# Mutating a minibinder against a Pseudonocardia DUF6879 domain-containing protein

Target, the DUF6879 domain-containing protein: MMTAAELRDFIREHFTETAFRLETLQQYEVASDGNDFGRYLRGEDAPTPERKGKWLQRLRDERDAGLYRHRVRIVTAPITDYTRFECEWGYAPNAEAGEDIRILDLSERDMPVVRYADEDFWLLDNEHAVSMHYGMAGEFLGASREPANIQALRNVRDVLWASAEPFSQWWARHPELHRDRRRAA

Starting binder: MDIEEEIEELAKKFAESGKDLEDAYFEFKEFLRKNYDEYGFSTLEWSKALRKFLSLFQDFKKEKKKKESQ

Computed backbone of the complex, before any changes:
């Protein structure tokens, strides 16, 4: 089973054209975020620039090299502070840097019927699938190669991608979720 | 037996057998796949069942290790 570091190396090796990620949880425990969620809640202006700046530059380099990184995030009501944090300090700048992000908001759209829908996964170059393992609190437990289920995961990607809305459109339609607008709502 | 009882029994059985987490995950996933229509899972119910299984499996492994150290 791959650790976070081994997964990063695996993605680097097998992401030469496309990478797709499905995110199904409403909370993730992400060590690389450091204390940024707490900083967001306290009203600080921006995430840790050293860490976030490196990631944004990697996204730009990928786009400039013709690599296509895309994801679907499934969200459910009520939208939590954690999800708002991910949207405002994560998805918004990532989308500007070149990540193609879509939201499947189940308070607005029905969950499509998809067989063998899995937990979170990566699909790299349409040929390498990785299942992401999480505990009940959203803690990352590891990742495993999924060699036998590739076509089912391609179908899950295609169905959920078609059902999801581009992040920038969804986020613009929900000003009540933005941190600076909550006091006015 | 309902799905919640089945998850717990399989997690305990696999943990007591000495399986590692990856082997237990794939065996449990195969169990879910074979019984998919019986339980009528959605994508989110499937994901939750997998996470519940893994959490229980880790708990039972900790219990086994604690007993062996006594």

Every structure and outcome here reflects a computer model's view of the interface, not a laboratory measurement.

## E22->K + D37->E + R51->Y + S55->I

Problem: On binder helix 2, E22 hydrogen-bonds to target M1 and S144, and D37 forms a salt bridge with target R115. On helix 3, R51 lies against target L25, Y134 and G135, and S55 hydrogen-bonds to the target's M136 backbone. Indicate whether E22->K + D37->E + R51->Y + S55->I raises, lowers, or preserves predicted binding.

Solution: It lowers it sharply, leaving no reliable docked arrangement. The charge reversal at 22 or the lost hydroxyl at 55 could contribute, but the mutations cannot be separated. The starting binder remains the template, the best design so far, on which each mutant is built.

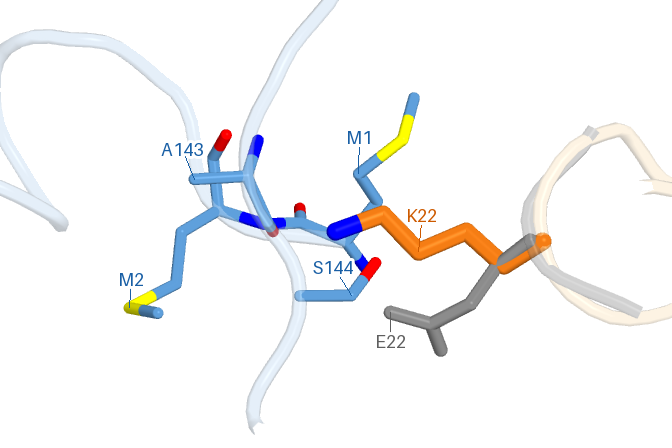
E22->K overlaid on the template's pose near target M1 and S144, with the old side chain gray, the new one orange and target residues blue. Each close-up shows one of several predicted models, with close polar atoms joined by dashes; only those that persist from model to model count as bonds in the text.

## Y25->E

Problem: Binder Y25, on helix 2, hydrogen-bonds to target E119 and S131 and rests against H133. Does Y25->E strengthen predicted binding?

Solution: No, predicted binding gets much weaker, and the model cannot place the binder with confidence. Glutamate removes the ring and brings a negative charge toward target E119, probably trading a hydrogen bond for repulsion. The template keeps Y25.

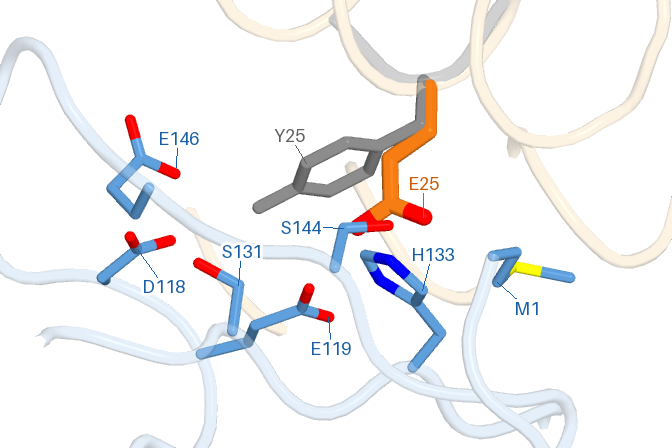
Y25->E overlaid on the template's pose near target E119, S131 and H133.

## L44->Q

Problem: Binder L44, on helix 3, packs against target L106. Does L44->Q make this a weaker binder in the prediction?

Solution: No, it is predicted to be a stronger one. Q44 only grazes target L106, while binder Y25 gains a hydrogen bond to target E146. Position 44 may be exposed enough to suit a polar side chain, though the local contacts do not explain the gain. This mutant becomes the template.

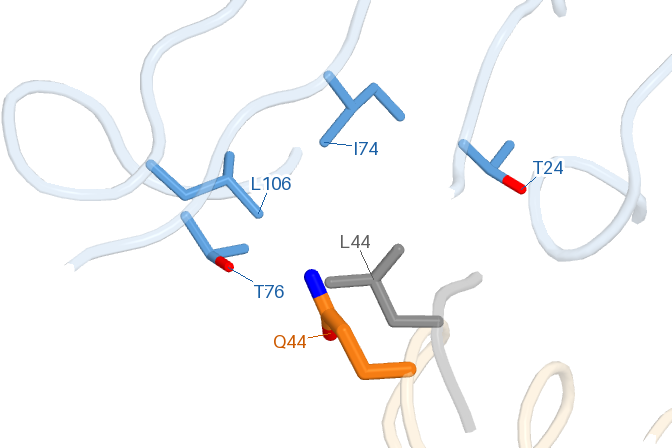
L44->Q near target T76 and L106.

## L21->S + E22->D + F26->I + R51->F

Problem: Binder L21 touches target M1 and L141, E22 touches M1 and S144, and F26 touches S144 and E146. On the next helix, binder R51 meets target L25, Y134 and G135. Is the modelled interaction likely to be reinforced by L21->S + E22->D + F26->I + R51->F?

Solution: No, it is likely to be badly undermined, and no convincing complex emerges. The helix 2 side chains all shrink and may fall short of the target, while position 51 loses its charge. No single mutation can be blamed, and none is kept.

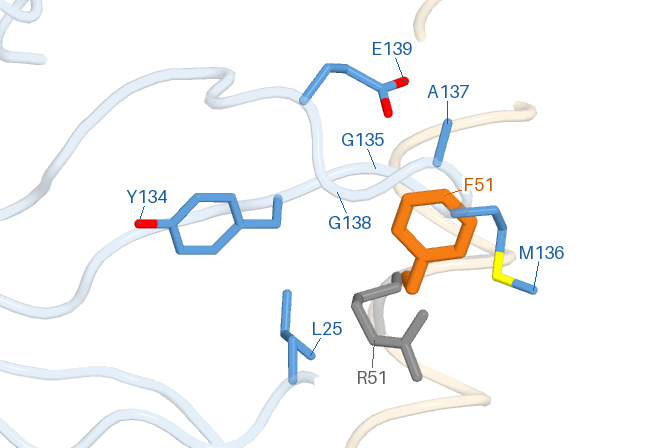
R51->F overlaid on the template's pose near target L25, Y134 and G135.

## K29->R

Problem: Binder K29, on helix 2, forms salt bridges with target E119 and E146. Does K29->R leave predicted binding intact?

Solution: Yes, and it improves the prediction. R29 keeps the same partners, and its broad guanidinium group may engage these carboxylates better than lysine's amine. Elsewhere, binder K52 and S55 settle against target M136, while Y25 loses its hydrogen bond to target E146 and its packing on E119, and S47 loses a hydrogen bond to the target's D118 backbone. R29 joins Q44 in the template.

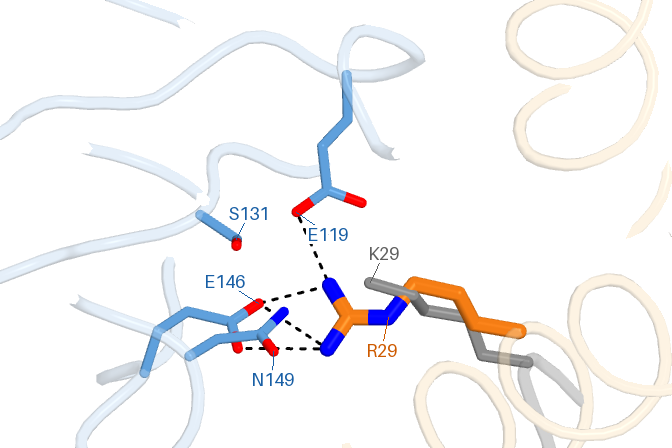
K29->R near target E119 and E146.

## Y25->M + Q44->A + K52->W + L54->K

Problem: Binder Y25 contacts target E119 and H133, Q44 brushes T76 and L106, K52 rests on M136, and L54 rests on L141. What is the expected affinity change for the Y25->M + Q44->A + K52->W + L54->K mutant?

Solution: A large decrease is expected, with the binder's placement now uncertain. Methionine cannot reproduce tyrosine's hydroxyl bond, and K54 would put a charge against hydrophobic target L141. Both are plausible causes, though neither is isolated. The template stands.

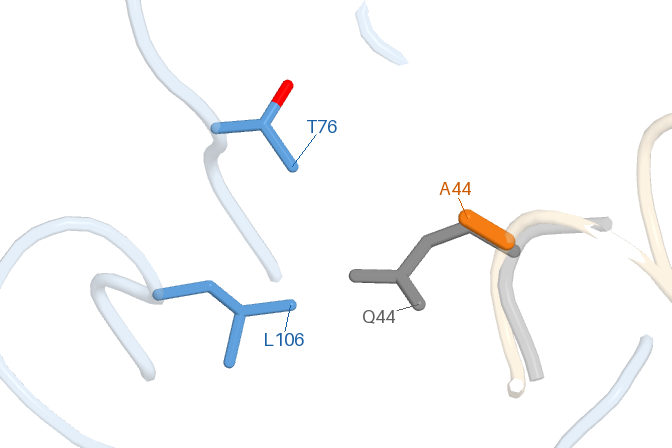
Q44->A overlaid on the template's pose near target T76 and L106.

## E68->T

Problem: Binder E68, near the end of helix 3, has no lasting contact with the target. Indicate whether E68->T raises, lowers, or preserves predicted binding.

Solution: It preserves it. T68 also stays clear of the target, which probably explains the tolerance. Binder S47 picks up packing and a backbone hydrogen bond at target D118, without a clear benefit. The template keeps E68.

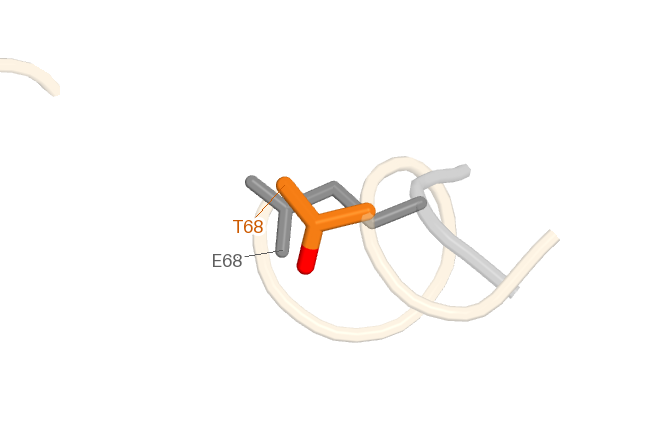
E68->T, with no target residue close enough to be drawn.

## R33->Q

Problem: Binder R33, on helix 2, lies against Y116 in a target loop. Does R33->Q strengthen predicted binding?

Solution: No, predicted binding gets weaker. Q33 still reaches target Y116, although binder S55 no longer packs against target M136. That distant change gives no clear explanation for the decline. The mutation is dropped.

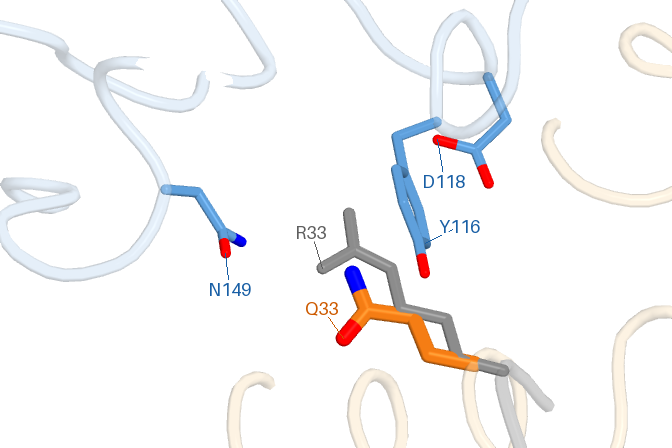
R33->Q near target Y116, D118 and N149.

## E22->Y

Problem: Binder E22 sits against target M1 and hydrogen-bonds to S144 on a target strand. Does E22->Y make this a weaker binder in the prediction?

Solution: Yes, it is predicted to be far weaker, with no dependable binding geometry. A bulky ring probably cannot reproduce the carboxylate's fit against target S144. The earlier mutants with lysine or aspartate here hint that both charge and reach matter, though they carry other mutations too. E22 stays.

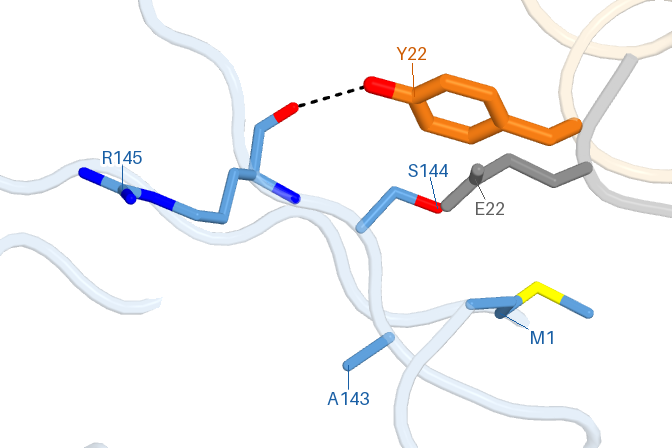
E22->Y near target M1, A143 and S144.

## R51->E

Problem: Binder R51 stretches along target L25, Y134, G135 and M136. Is the modelled interaction likely to be reinforced by R51->E?

Solution: No, it is likely to be severely undermined, and the model finds no trustworthy fit. Arginine makes no salt bridge here, so its value may lie in its long reach and flat tip, which shorter, acidic glutamate lacks. R51 stays.

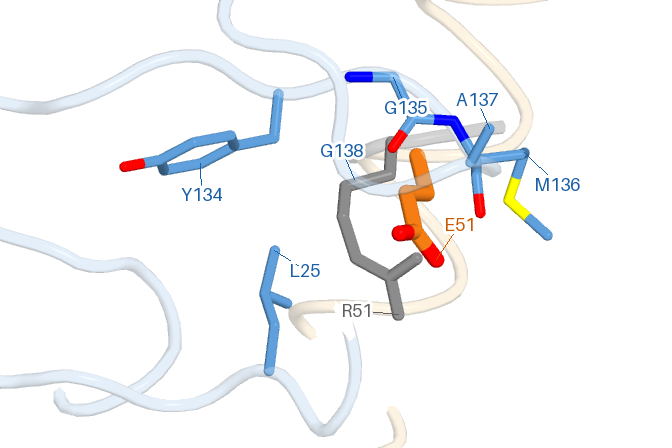
R51->E overlaid on the template's pose near target L25, Y134, G135 and M136.

## L50->M

Problem: Binder L50, on helix 3, lightly contacts target D118 and E119. Does L50->M leave predicted binding intact?

Solution: Yes, the prediction is essentially untouched. M50 just reaches target E119, and such a marginal contact probably accepts either similarly sized nonpolar residue. Binder F26 loses its packing on target E146, as do K52 and S55 on M136, at no evident cost. The template keeps L50.

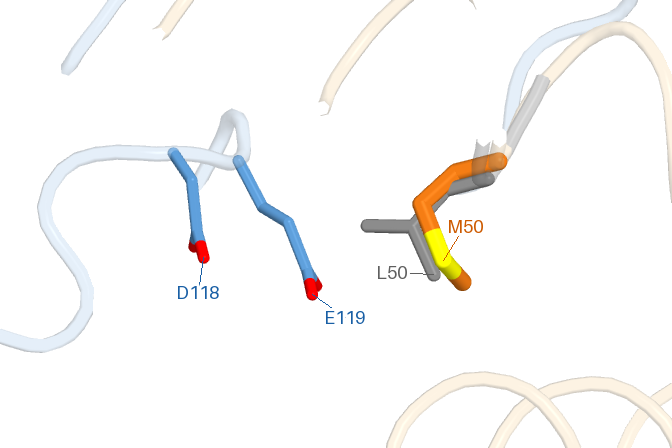
L50->M near target D118 and E119.

## R29->G

Problem: Binder R29 pairs with the carboxylates of target E119 and E146. What is the expected affinity change for the R29->G mutant?

Solution: A steep decrease is expected, and the docking becomes unreliable. Glycine has no side chain to make salt bridges and tends to destabilize helices, so both effects may contribute. R29 stays.

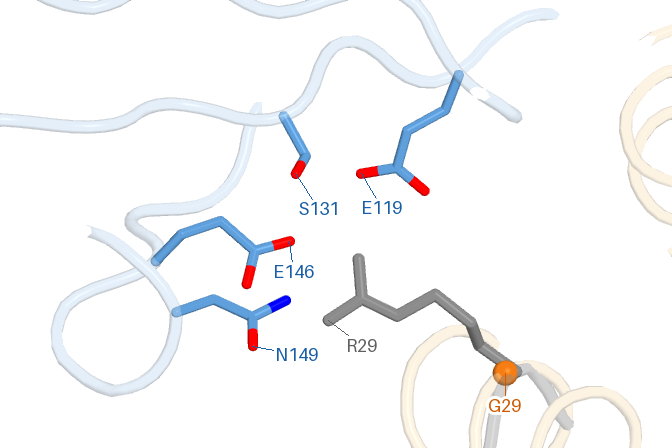
R29->G overlaid on the template's pose near target E119 and E146.

## R33->N + T43->I + W46->L + Q58->L

Problem: Binder R33 rests on target Y116. Along helix 3, binder T43 meets target M111 and D118, W46 meets D118, and Q58 skims L141. Indicate whether R33->N + T43->I + W46->L + Q58->L raises, lowers, or preserves predicted binding.

Solution: It raises it. I43 adds target A117 to its neighbors, L46 maintains contact with D118, L58 sits more fully against L141, and N33 only brushes R115 and Y116. Binder Y25 regains packing on target E119, while binder L21, F26 and S55 lose packing on target L141, E146 and M136, respectively.

Nonpolar side chains at 43 and 58 plausibly suit their hydrophobic neighbors, but the credit belongs to the whole set. The result also shows that arginine at 33 is dispensable in this combination. All four mutations enter the template.

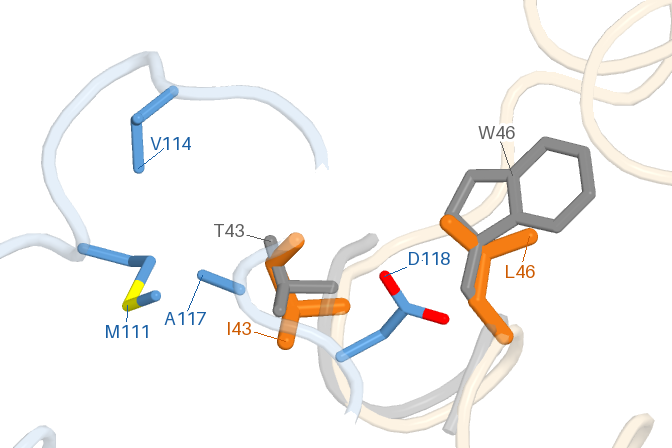
T43->I + W46->L near target M111, A117 and D118.

## R29->Q + L46->R + R51->M + S55->Y

Problem: Binder R29 now forms its salt bridge with target E146, L46 touches D118, R51 lines L25, Y134 and G135, and S55 hydrogen-bonds to the M136 backbone. Does R29->Q + L46->R + R51->M + S55->Y strengthen predicted binding?

Solution: No, predicted binding gets much weaker, with no well-defined complex. The mutant replaces both R29 and R51, each already sensitive to a single mutation, and tyrosine may be too large for the bond S55 makes. Individual effects are unresolved, and the template stands.

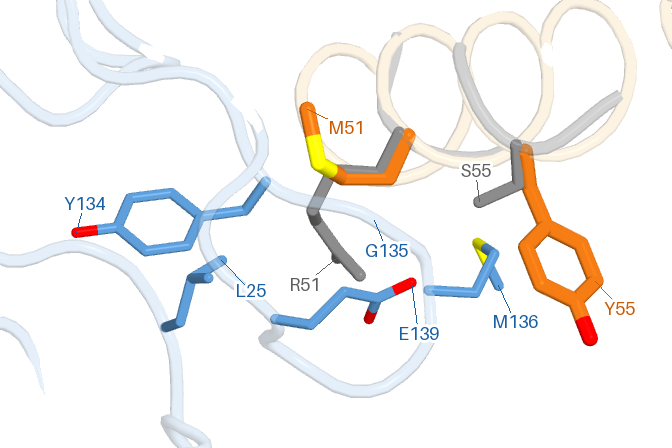
R51->M + S55->Y overlaid on the template's pose near target L25, Y134, G135 and M136.

## R29->P + N33->E + L46->M + R51->S

Problem: Binder R29 pairs with target E146, N33 grazes R115 and Y116, L46 rests on D118, and R51 covers L25, Y134 and G135. Does R29->P + N33->E + L46->M + R51->S make this a weaker binder in the prediction?

Solution: Yes, it is predicted to be much weaker, and its position on the target is unresolved. Proline removes the salt bridge and may kink helix 2, while serine is probably too short to replace R51. These changes could mask any effect at 33 or 46. Nothing is carried forward.

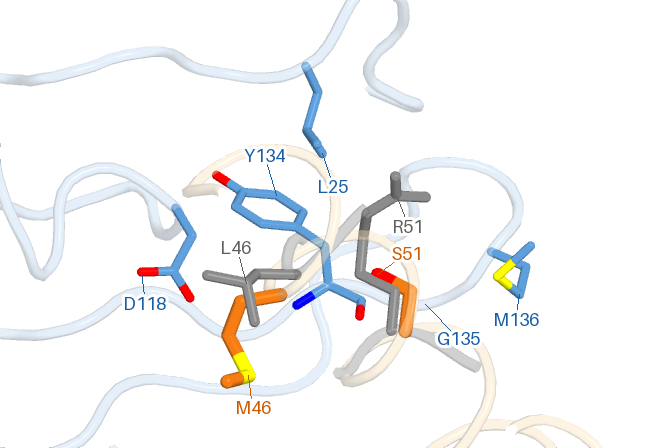
R51->S + L46->M overlaid on the template's pose near target L25, D118, Y134 and G135.

## L21->F

Problem: Binder L21, on helix 2, touches target M1. Is the modelled interaction likely to be reinforced by L21->F?

Solution: No, it is likely left as is. F21 extends to target H133 and L141 as well, but binder F26 loses contact with target S144. The gain and loss may offset each other. The template keeps L21.

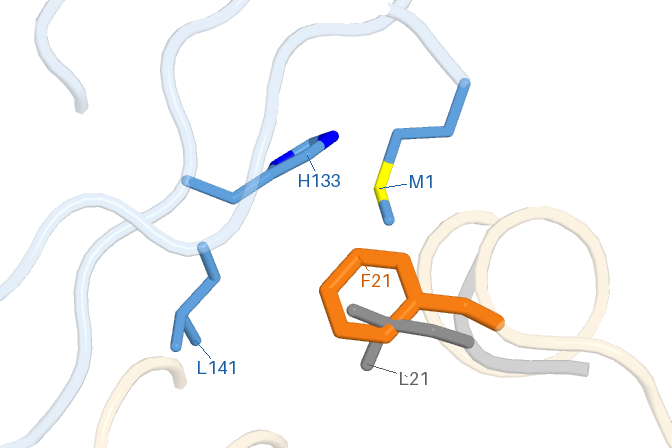
L21->F near target M1, H133 and L141.

## Y25->I + R29->H + I43->V + L46->H

Problem: Binder Y25 engages target E119 and H133, R29 pairs with E146, I43 lies against M111, A117 and D118, and L46 against D118. Does Y25->I + R29->H + I43->V + L46->H leave predicted binding intact?

Solution: No, it greatly impairs predicted binding, and the model settles on no credible arrangement. Isoleucine cannot hydrogen-bond to target E119, and short, mostly neutral histidine is a poor substitute for R29. These are likely causes, though the mutations at 43 and 46 may contribute. The template is unchanged.

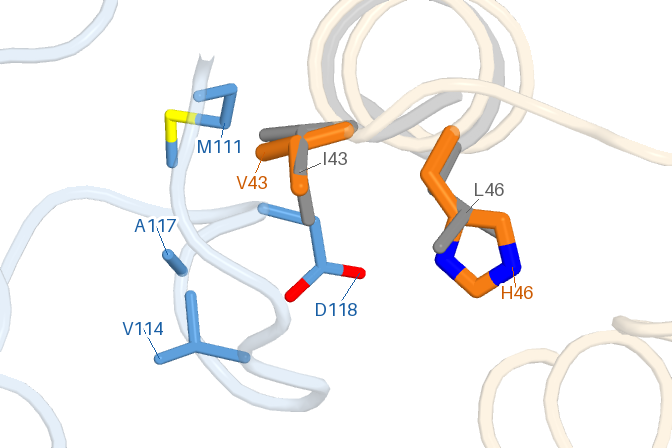
I43->V + L46->H overlaid on the template's pose near target M111, A117 and D118.

## What this target wants from a binder

The best design carries K29->R + R33->N + T43->I + L44->Q + W46->L + Q58->L. Its modelled interface is confident, and its predicted binding is far better than the starting binder's.

Final binder: MDIEEEIEELAKKFAESGKDLEDAYFEFREFLNKNYDEYGFSIQELSKALRKFLSLFLDFKKEKKKKESQ

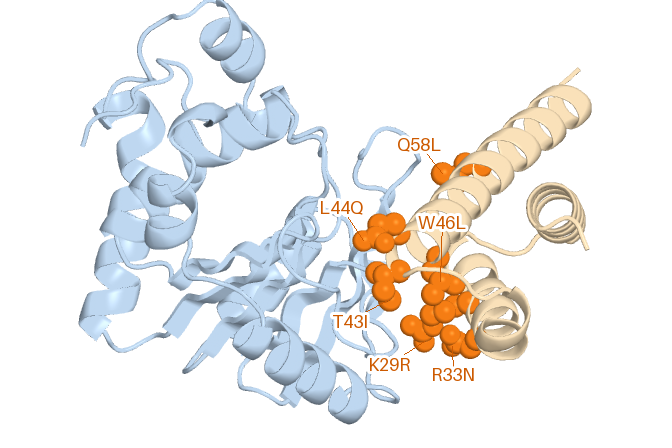
The final complex, with the target pale blue, the binder pale orange and side chains that differ from the start shown as orange spheres.

The predictions most clearly favor four binder residues. E22 offers a carboxylate to target S144, Y25 offers a hydroxyl to target E119 and a ring to H133, R29 brings positive charge to target E146, and R51 lays a long side chain along target L25, Y134 and G135.

Around this core, the predictions favor polar glutamine over leucine at binder position 44. They also favor nonpolar I43, L46 and L58 together with N33, though only as a group. Binder L54 against target L141 and S55 at the target's M136 backbone look worth keeping, but neither is tested alone. Positions 21, 50 and 68 tolerate the single substitutions tried without a predicted gain.

The predictions argue against acidic residues at binder positions 25 and 51, tyrosine at 22, glycine at 29 and glutamine at 33. Above all, they favor leaving the core in place, since every mutant that replaces E22, Y25, R29 or R51 is predicted to bind far worse.